The target is the Mini-circle protein from Actinomycetes.

Target sequence: MTTERVVGYDGNWVKPEDDPRATESPDGELATIRLYLTNYRLTLDLKCQGLTPEQLAARSVPPSTMSLLGLVRHMAQVEHGWFRRSLQGLHDEARPYWSDENKDLDFDGAVADAAVVEDAFASWREQIASADRWLDELPDLGAFVVMPGGDRYTVRDILIHMVEEYARHAGHADLLRECIDGRTGQ

Starting binder sequence: VNVNRFSSSQLIDAMYELADYSPEGQDILRRLREAYDYYSELQGPRDGYSGGSMRDFDNNPFFRRAVRRYARELIEAVDDDDAVERAFR

Predicted starting complex, target first:
């Protein structure tokens, strides 16, 4: 069965007056990185709006096991991993969706259950808030963090990776959503 | 040796062959394994794709860079040019 495509508002997901994403050109390197990060967080949230738990959990692009709900759970874990464990040195802090028995629990646990959906968005929003509180302290982008094993990366490198991670998964979300109900747009 | 001409799998194999040719070798391998454990736990070993071992974890850019860095470090630590040539043959 082919789902008919629905073109949004001139290629945008929402009407301009309803779009929470910023369009202003910020001044400064950190502000620029945060603009893209914030806008991608909002984009993933927008792609998930108006869907039932069954639709959110749907693996709508076979043979991929990804779902929109899985991506939300995945991004909560990735936010925690890079901002809290790596950038803040909390290497032993428990991950949101991981276990020794299932290291892909973020995707595998994304089941069609209202409580699972509620938990996923709450967890993700909590990690976003935590990351933003740390970023509000104006970290030195050129400072190095030392990873387990002794590798060193700048704060900048990790923040750009966060943008990279969201950008790739936003592309996944676009296709997942299109295959659920035909809706398109950025 | 130009490590950029090799896959992570090839580099890791060469590192295992070279580890005992230098006092630093086993420590370098330990650090590589720690990096793998960390990045695979942080983002999941698959990040939505198959694979699940250090040899196949090329989909993580931090791990790819770590393999190349540790491979260079080990090659520089080995005083036996013939051993290095054999490992990359």
């Amino acid at each position: 069965m082919t789902t008919e495509r629905v073109v949004g508002y001139d290629g945008n997901w929402v009407k301009p007056e309803d779009d929470p994403r910023a369009t202003e050109s910020p001044d400064g390197e950190l502000a620029t990185i945060r603009l893209y990060l914030t806008n991608y967080r909002l984009t993933l949230d927008l792609k998930c709006q108006g869907l039932t738990p069954e639709q959110l959990a749907a693996r709508s692009v076979p043979p991929s096991t990804m779902s929109l709900l899985g991506l939300v759970r995945h991004m909560a874990q990735v936010e925690h991993g890079w901002f809290r464990r790596s950038l803040q040195g909390l290497h032993d802090e428990a991950r949101p969706y991981w276990s020794d028995e299932n290291k892909d629990l973020d995707f595998d646990g994304a089941v069609a259950d209202a409580a699972v959906v509620e938990d996923a968005f709450a967890s993700w929003r909590e990690q976003i808030a935590s990351a933003d509180r740390w970023l509000d302290e104006l970290p030195d982008l050129g400072a190095f963090v030392v990873m387990p094993g002794g590798d060193r990366y700048t704060v900048r490198d990790i923040l750009i990776h966060m943008v990279e991670e969201y950008a790739r998964h936003a592309g996944h979300a676009d296709l997942l959503r299109e295959c659920i109900d035909g809706r398109t747009g950025q | 040796v130009n490590v950029n001409r090799f896959s992570s799998s090839q580099l890791i194999d060469a590192m295992y062959e070279l580890a005992d040719y230098s006092p630093e070798g086993q420590d370098i391998l330990r650090r590589l394994r720690e990096a793998y454990d960390y990045y695979s736990e942080l983002q999941g070993p698959r990040d939505g794709y198959s694979g699940g071992s250090m040899r196949d974890f090329d989909n993580n850019p931090f791990f790819r860079r770590a393999v190349r860095r540790y491979a260079r470090e080990l090659i520089e630590a080995v005083d036996d040019d013939d051993a290095v040539e054999r490992a990359f043959r």

All structures here are models, and each verdict on whether binding rises, falls or holds comes from computation rather than measurement.

What does Arg69Ala do, given that Arg69, in the binder's third helix, forms a salt bridge with the target's Asp151? The candidate ranks level with the starting design, which remains the incumbent. Alanine makes no lasting contact, so the bridge appears dispensable.

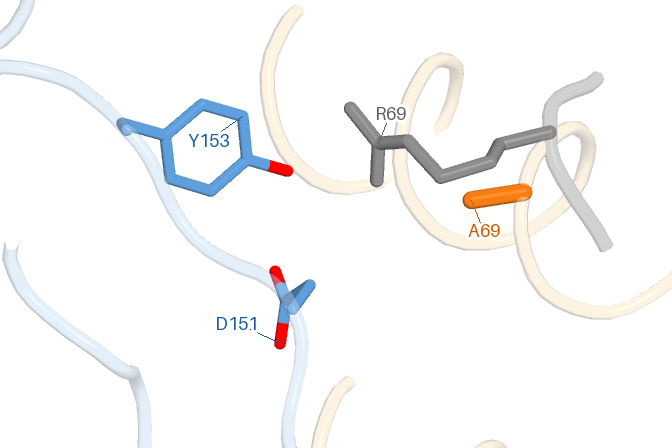
Arg69Ala near the target's Asp151 and Tyr153, with the old side chain gray, the new one orange and target residues blue. Only one of the repeated predictions is pictured each time, with dashes for its possible hydrogen bonds; the description keeps to bonds found in a majority of the models.

How does Leu42Met fare in the binder's second helix, where leucine rests against the target's Gly81 and Trp82? Computed binding holds steady, and the incumbent stays. Methionine, similarly hydrophobic, covers the same residues, although the binder's Gln43 loses a hydrogen bond to the target's His161.

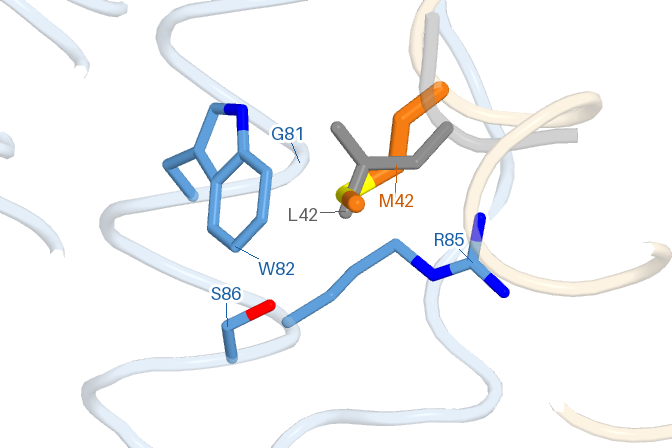
Leu42Met beside the target's Gly81, Trp82, Arg85 and Ser86.

What follows from Tyr38Ile + Tyr39Asn in the same helix? Tyr38 lies against the target's Arg85, Met147 and Pro148 and hydrogen-bonds to Ser86, while Tyr39 touches the target's Trp82 and hydrogen-bonds to Asp151. The pair underperforms in silico and is dropped. No reliable bound arrangement emerges. Losing two broad rings may remove too much contact surface, but neither replacement can be singled out.

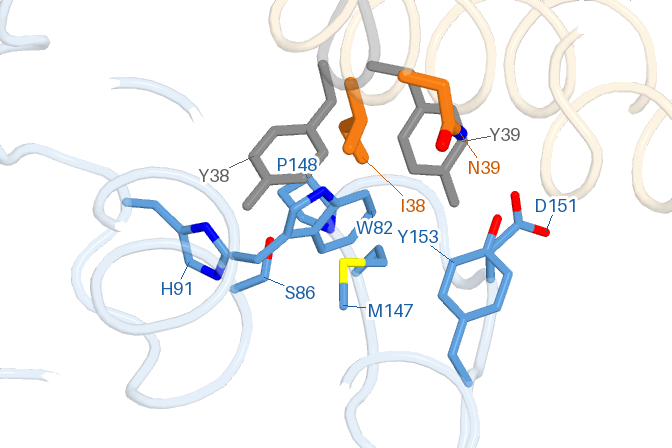
Tyr38Ile + Tyr39Asn, with target residues including Trp82, Ser86, Met147, Pro148 and Asp151.

How about Pro61His + Phe62Tyr? The binder's Pro61 is a loop residue with no stable target contact, whereas Phe62, in the third helix, nestles against the target's Trp82, Tyr153 and His161. This candidate ranks worse and is set aside. Its placement on the target is uncertain, so contacts cannot show whether the added hydroxyl or the altered loop matters more.

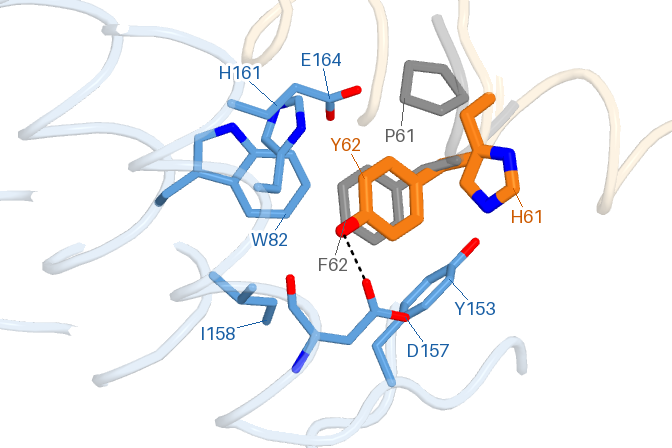
Pro61His + Phe62Tyr, with target residues including Trp82, Tyr153, Asp157 and His161.

What happens with Tyr38Phe + Gln43Phe? The binder's Tyr38 hydrogen-bonds to the target's Ser86, and Gln43, in the loop after the second helix, does so to the target's His161 and Glu165. The pair is expected to enhance affinity and becomes the incumbent. Phe38 keeps the target's Arg85, Met147 and Pro148 as neighbors and adds Gly81 and Trp82, while Phe43 settles against Trp82 and His161. Burying this aromatic patch plausibly repays the lost hydrogen bonds, though each replacement's share is unknown.

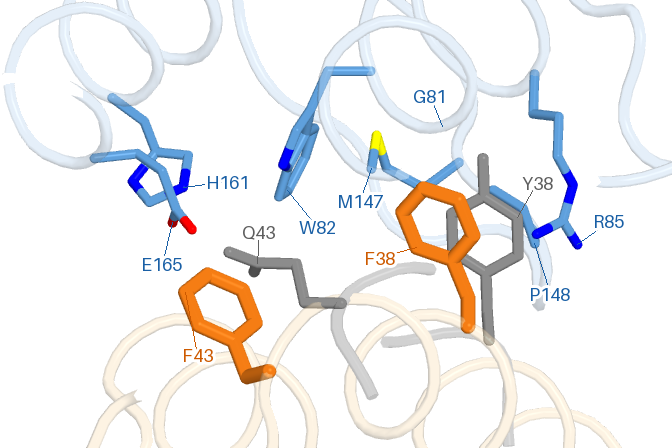
Tyr38Phe + Gln43Phe among the target's Gly81, Trp82, Arg85, Met147, Pro148, His161 and Glu165.

Where does Phe38Ala lead, with the binder's ring spanning the target's Gly81, Trp82, Arg85, Met147 and Pro148? Computed binding goes down, so Phe38 stays. Alanine reaches only Pro148, and the binder's Tyr39 loses touch with the target's Trp82. A methyl group probably leaves too much of this site unfilled.

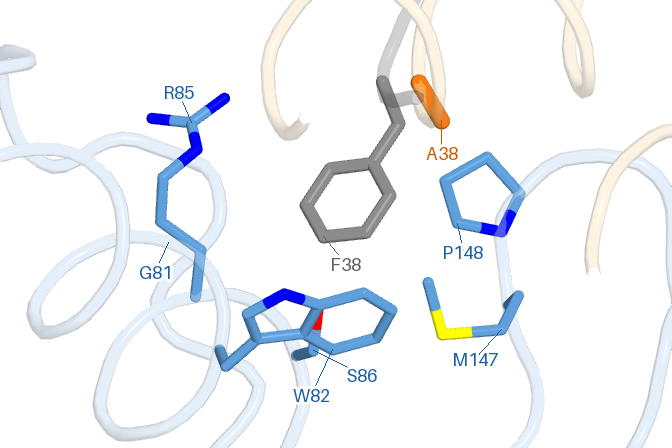
Phe38Ala with the target's Gly81, Trp82, Arg85, Ser86, Met147 and Pro148.

What comes of Ala66Ser in the binder's third helix, where alanine just grazes the target's Asp151? The ranking is essentially unchanged, and the replacement is not kept. Serine hydrogen-bonds to Asp151, but that may only offset the cost of taking both groups away from water.

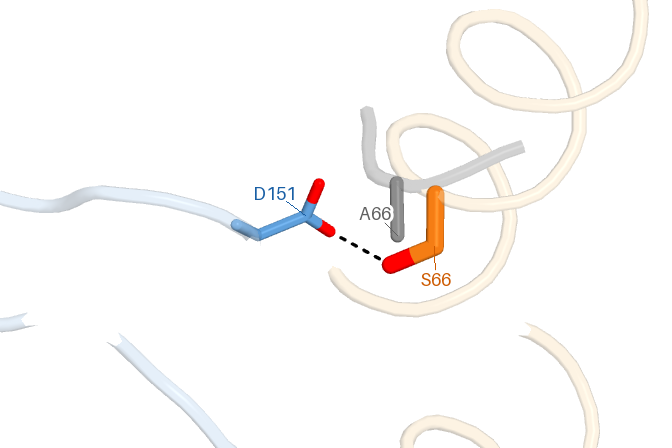
Ala66Ser next to the target's Asp151.

What is the effect of Arg69Ser on a binder whose arginine still pairs with the target's Asp151? It is computed to be neutral, leaving the incumbent in place. Serine finds no steady partner and, like alanine, suggests that this salt bridge contributes little.

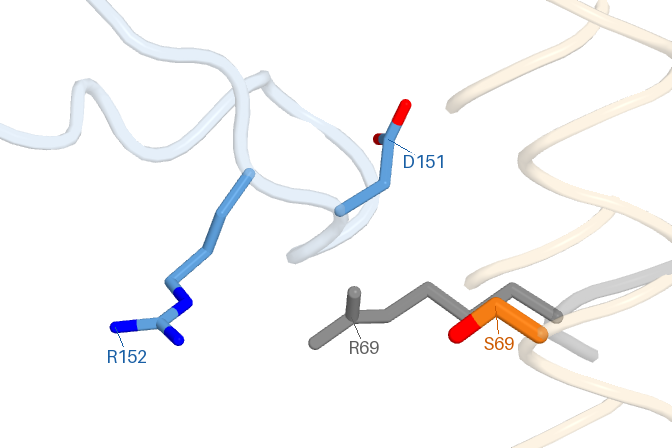
Arg69Ser near the target's Asp151 and Arg152.

How does Ala66Ser + Arg69Gln + Tyr70Phe compare? In the binder's third helix, Ala66 brushes the target's Asp151, Arg69 pairs with it, and Tyr70 hydrogen-bonds to the backbone of the target's Gly149. The candidate outperforms the incumbent in silico by a wide margin and takes its place. Ser66 hydrogen-bonds to the target's Asp151 and Tyr153, Gln69 to the backbone of its Arg152, and all three new side chains lie against Asp151. Together they seem to fit this target strand more closely. Ser66 alone made no difference, so the gain apparently needs at least one of its companions.

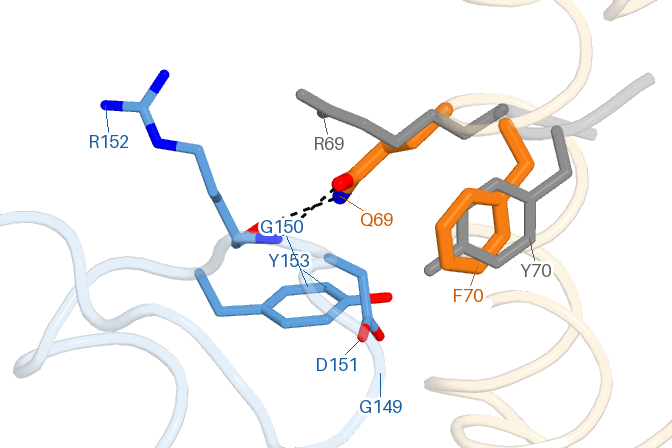
Arg69Gln and Tyr70Phe along the target's Gly149, Gly150, Asp151, Arg152 and Tyr153.

What does Phe62Arg bring to the binder position that meets the target's Trp82, Tyr153 and His161? It is computed to be strongly unfavorable and is discarded. Arginine still touches Tyr153 and gains a salt bridge to the target's Asp157, but abandons Trp82 and His161. An ion pair seems a poor substitute for a ring in this aromatic cluster.

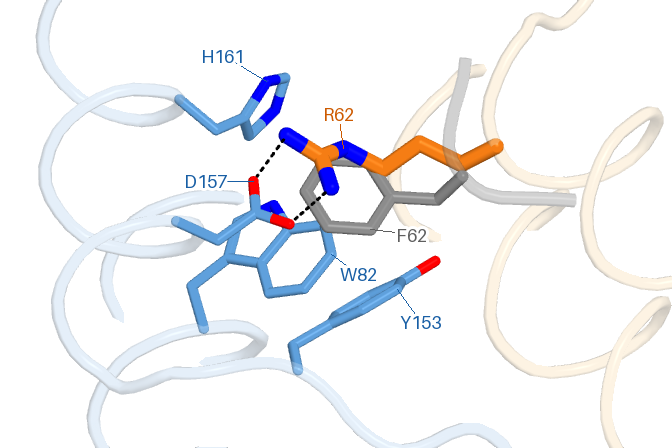
Phe62Arg among the target's Trp82, Tyr153, Asp157 and His161.

What results from Glu34Leu + Asp47Ser? Glu34, in the binder's second helix, skims the target's Pro148 and Gly149. The binder's loop residue Asp47 hydrogen-bonds to the target's His74, His169 and Arg168, but sits near the like-charged Glu165. The candidate ranks about the same, and neither replacement is retained. Leucine makes equally faint contact, and serine has no persistent partner. Relief from repulsion may balance the lost bonds.

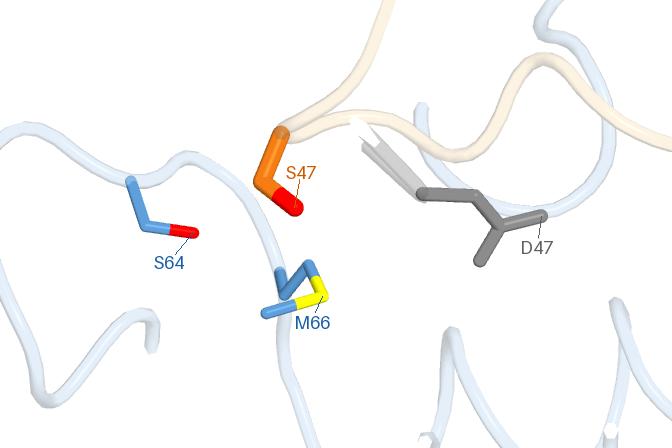
Asp47Ser near the target's Ser64 and Met66, with the old binder laid onto the new pose.

How does the second helix respond to Ala35Gly, where the binder's alanine lightly touches the target's Gly149 and Asp151? The replacement is expected to reduce affinity and is not adopted. Glycine only grazes Gly149, and the binder's Gln69 no longer rests against Asp151. The missing methyl and glycine's tendency to loosen helices could both contribute.

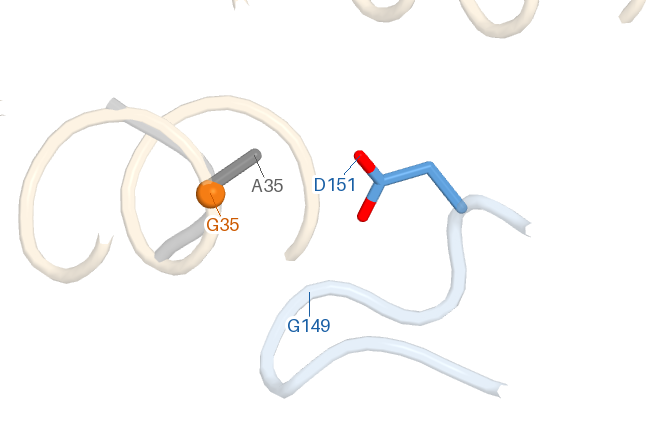
Ala35Gly beside the target's Gly149 and Asp151.

What about Glu34Leu + Phe38Tyr + Gln69Arg? The binder's Glu34 skims the target's Pro148 and Gly149, Phe38 covers the patch around the target's Trp82, and Gln69 engages the target's Asp151 and Arg152. Computed binding falls sharply, and the incumbent stands. Leu34 meets Gly149, while Tyr38 regains its bonds to the target's Ser86 but leaves Gly81, Trp82 and Arg85. Arg69 restores the salt bridge at the expense of the backbone bond to Arg152. Undoing parts of both earlier gains is a likely cause, though the effects cannot be separated.

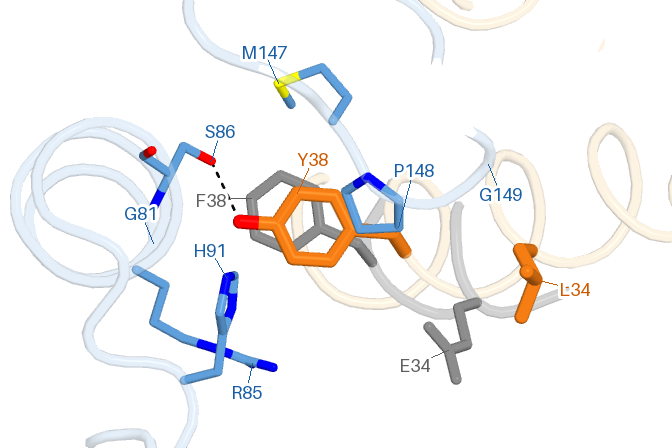
Glu34Leu and Phe38Tyr, with target residues including Gly81, Arg85, Ser86, His91, Pro148 and Gly149.

Where does Asp47Arg + Phe62Met land? The binder's Asp47 bonds to the target's His74, Arg168 and His169, and Phe62 sits against the target's Trp82, Tyr153 and His161. The pair ranks far worse and goes no further. Arg47 turns to salt bridges with the target's Asp104 and Asp108, Met62 keeps the ring's partners, and the binder's Phe43 slips off Trp82. The contacts only partly explain so large a drop, which may reflect a shifted loop or methionine's less rigid fit.

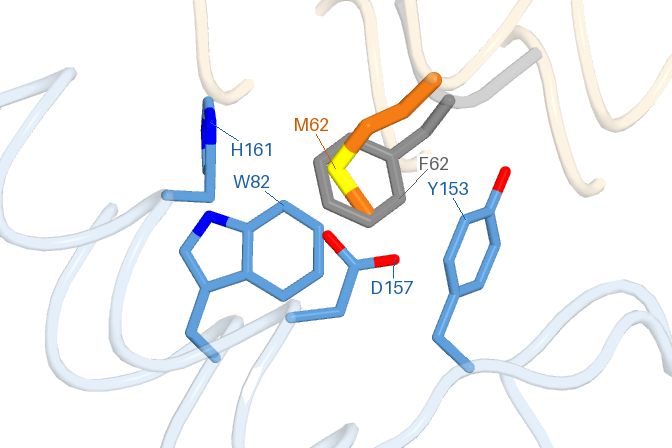
Phe62Met among the target's Trp82, Tyr153, Asp157 and His161.

What is the verdict on Arg31Val + Phe43Ile? Arg31, in the binder's second helix, leans on the target's Gly149, and Phe43 on the target's Trp82 and His161. The candidate underperforms badly in silico and is rejected. The model cannot place it with confidence. Isoleucine may lack the flat face that suits those two rings, but the shorter side chain at 31 could also matter.

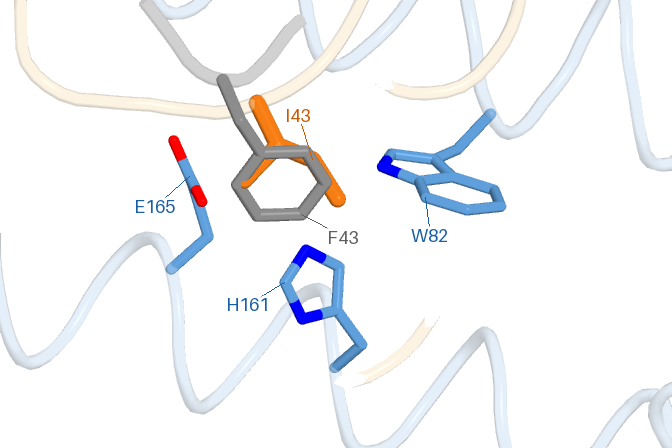
Phe43Ile near the target's Trp82, His161 and Glu165.

How does Glu34Ile turn out, with the binder's glutamate only skimming the target's Pro148 and Gly149? Computed binding goes up, and this candidate becomes the incumbent. Isoleucine sits snugly against both residues, although the binder's Asp47 loses its bonds to the target's His74 and His169. A nonpolar side chain plausibly suits this uncharged stretch of loop. Shape may count too, since leucine brought no gain, though it was never tried alone.

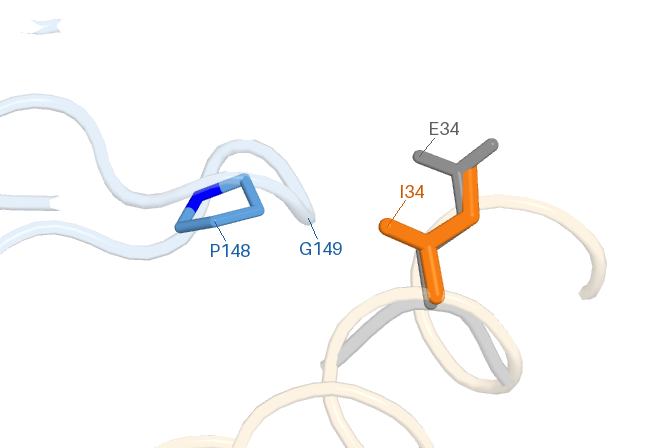
Glu34Ile against the target's Pro148 and Gly149.

That candidate is the best overall and ranks far better than the start, with a confidently predicted interface. It carries Glu34Ile + Tyr38Phe + Gln43Phe + Ala66Ser + Arg69Gln + Tyr70Phe.

Final binder sequence: VNVNRFSSSQLIDAMYELADYSPEGQDILRRLRIAYDFYSELFGPRDGYSGGSMRDFDNNPFFRRSVRQFARELIEAVDDDDAVERAFR

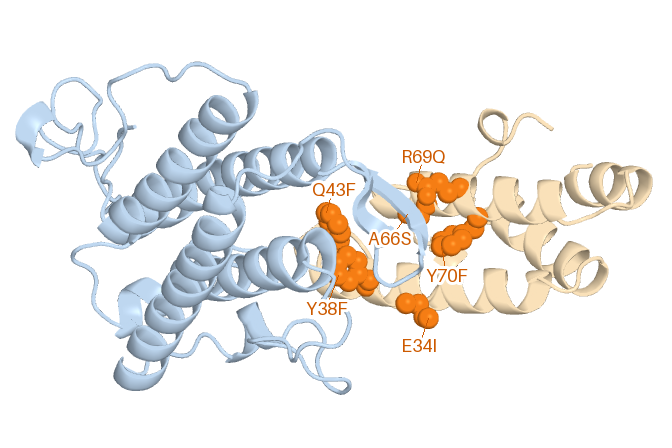
The whole final complex, with the target pale blue, the binder pale orange and side chains that differ from the start as orange spheres.

For this target, the predictions favor an aromatic core around its Trp82, Tyr153 and His161, supplied by the binder's Phe38, Tyr39, Phe43 and Phe62. The evidence is most direct at binder positions 38 and 62, where single replacements weaken computed binding. Position 42 accepts leucine or methionine.

Along the target's Pro148 to Tyr153, the predictions favor a close, uncharged fit: isoleucine at binder position 34, alanine rather than glycine at 35, and Ser66, Gln69 and Phe70 as a set. They argue against shrinking the ring at 38, placing a charge at 62, or giving up aromatic packing for extra salt bridges and hydrogen bonds.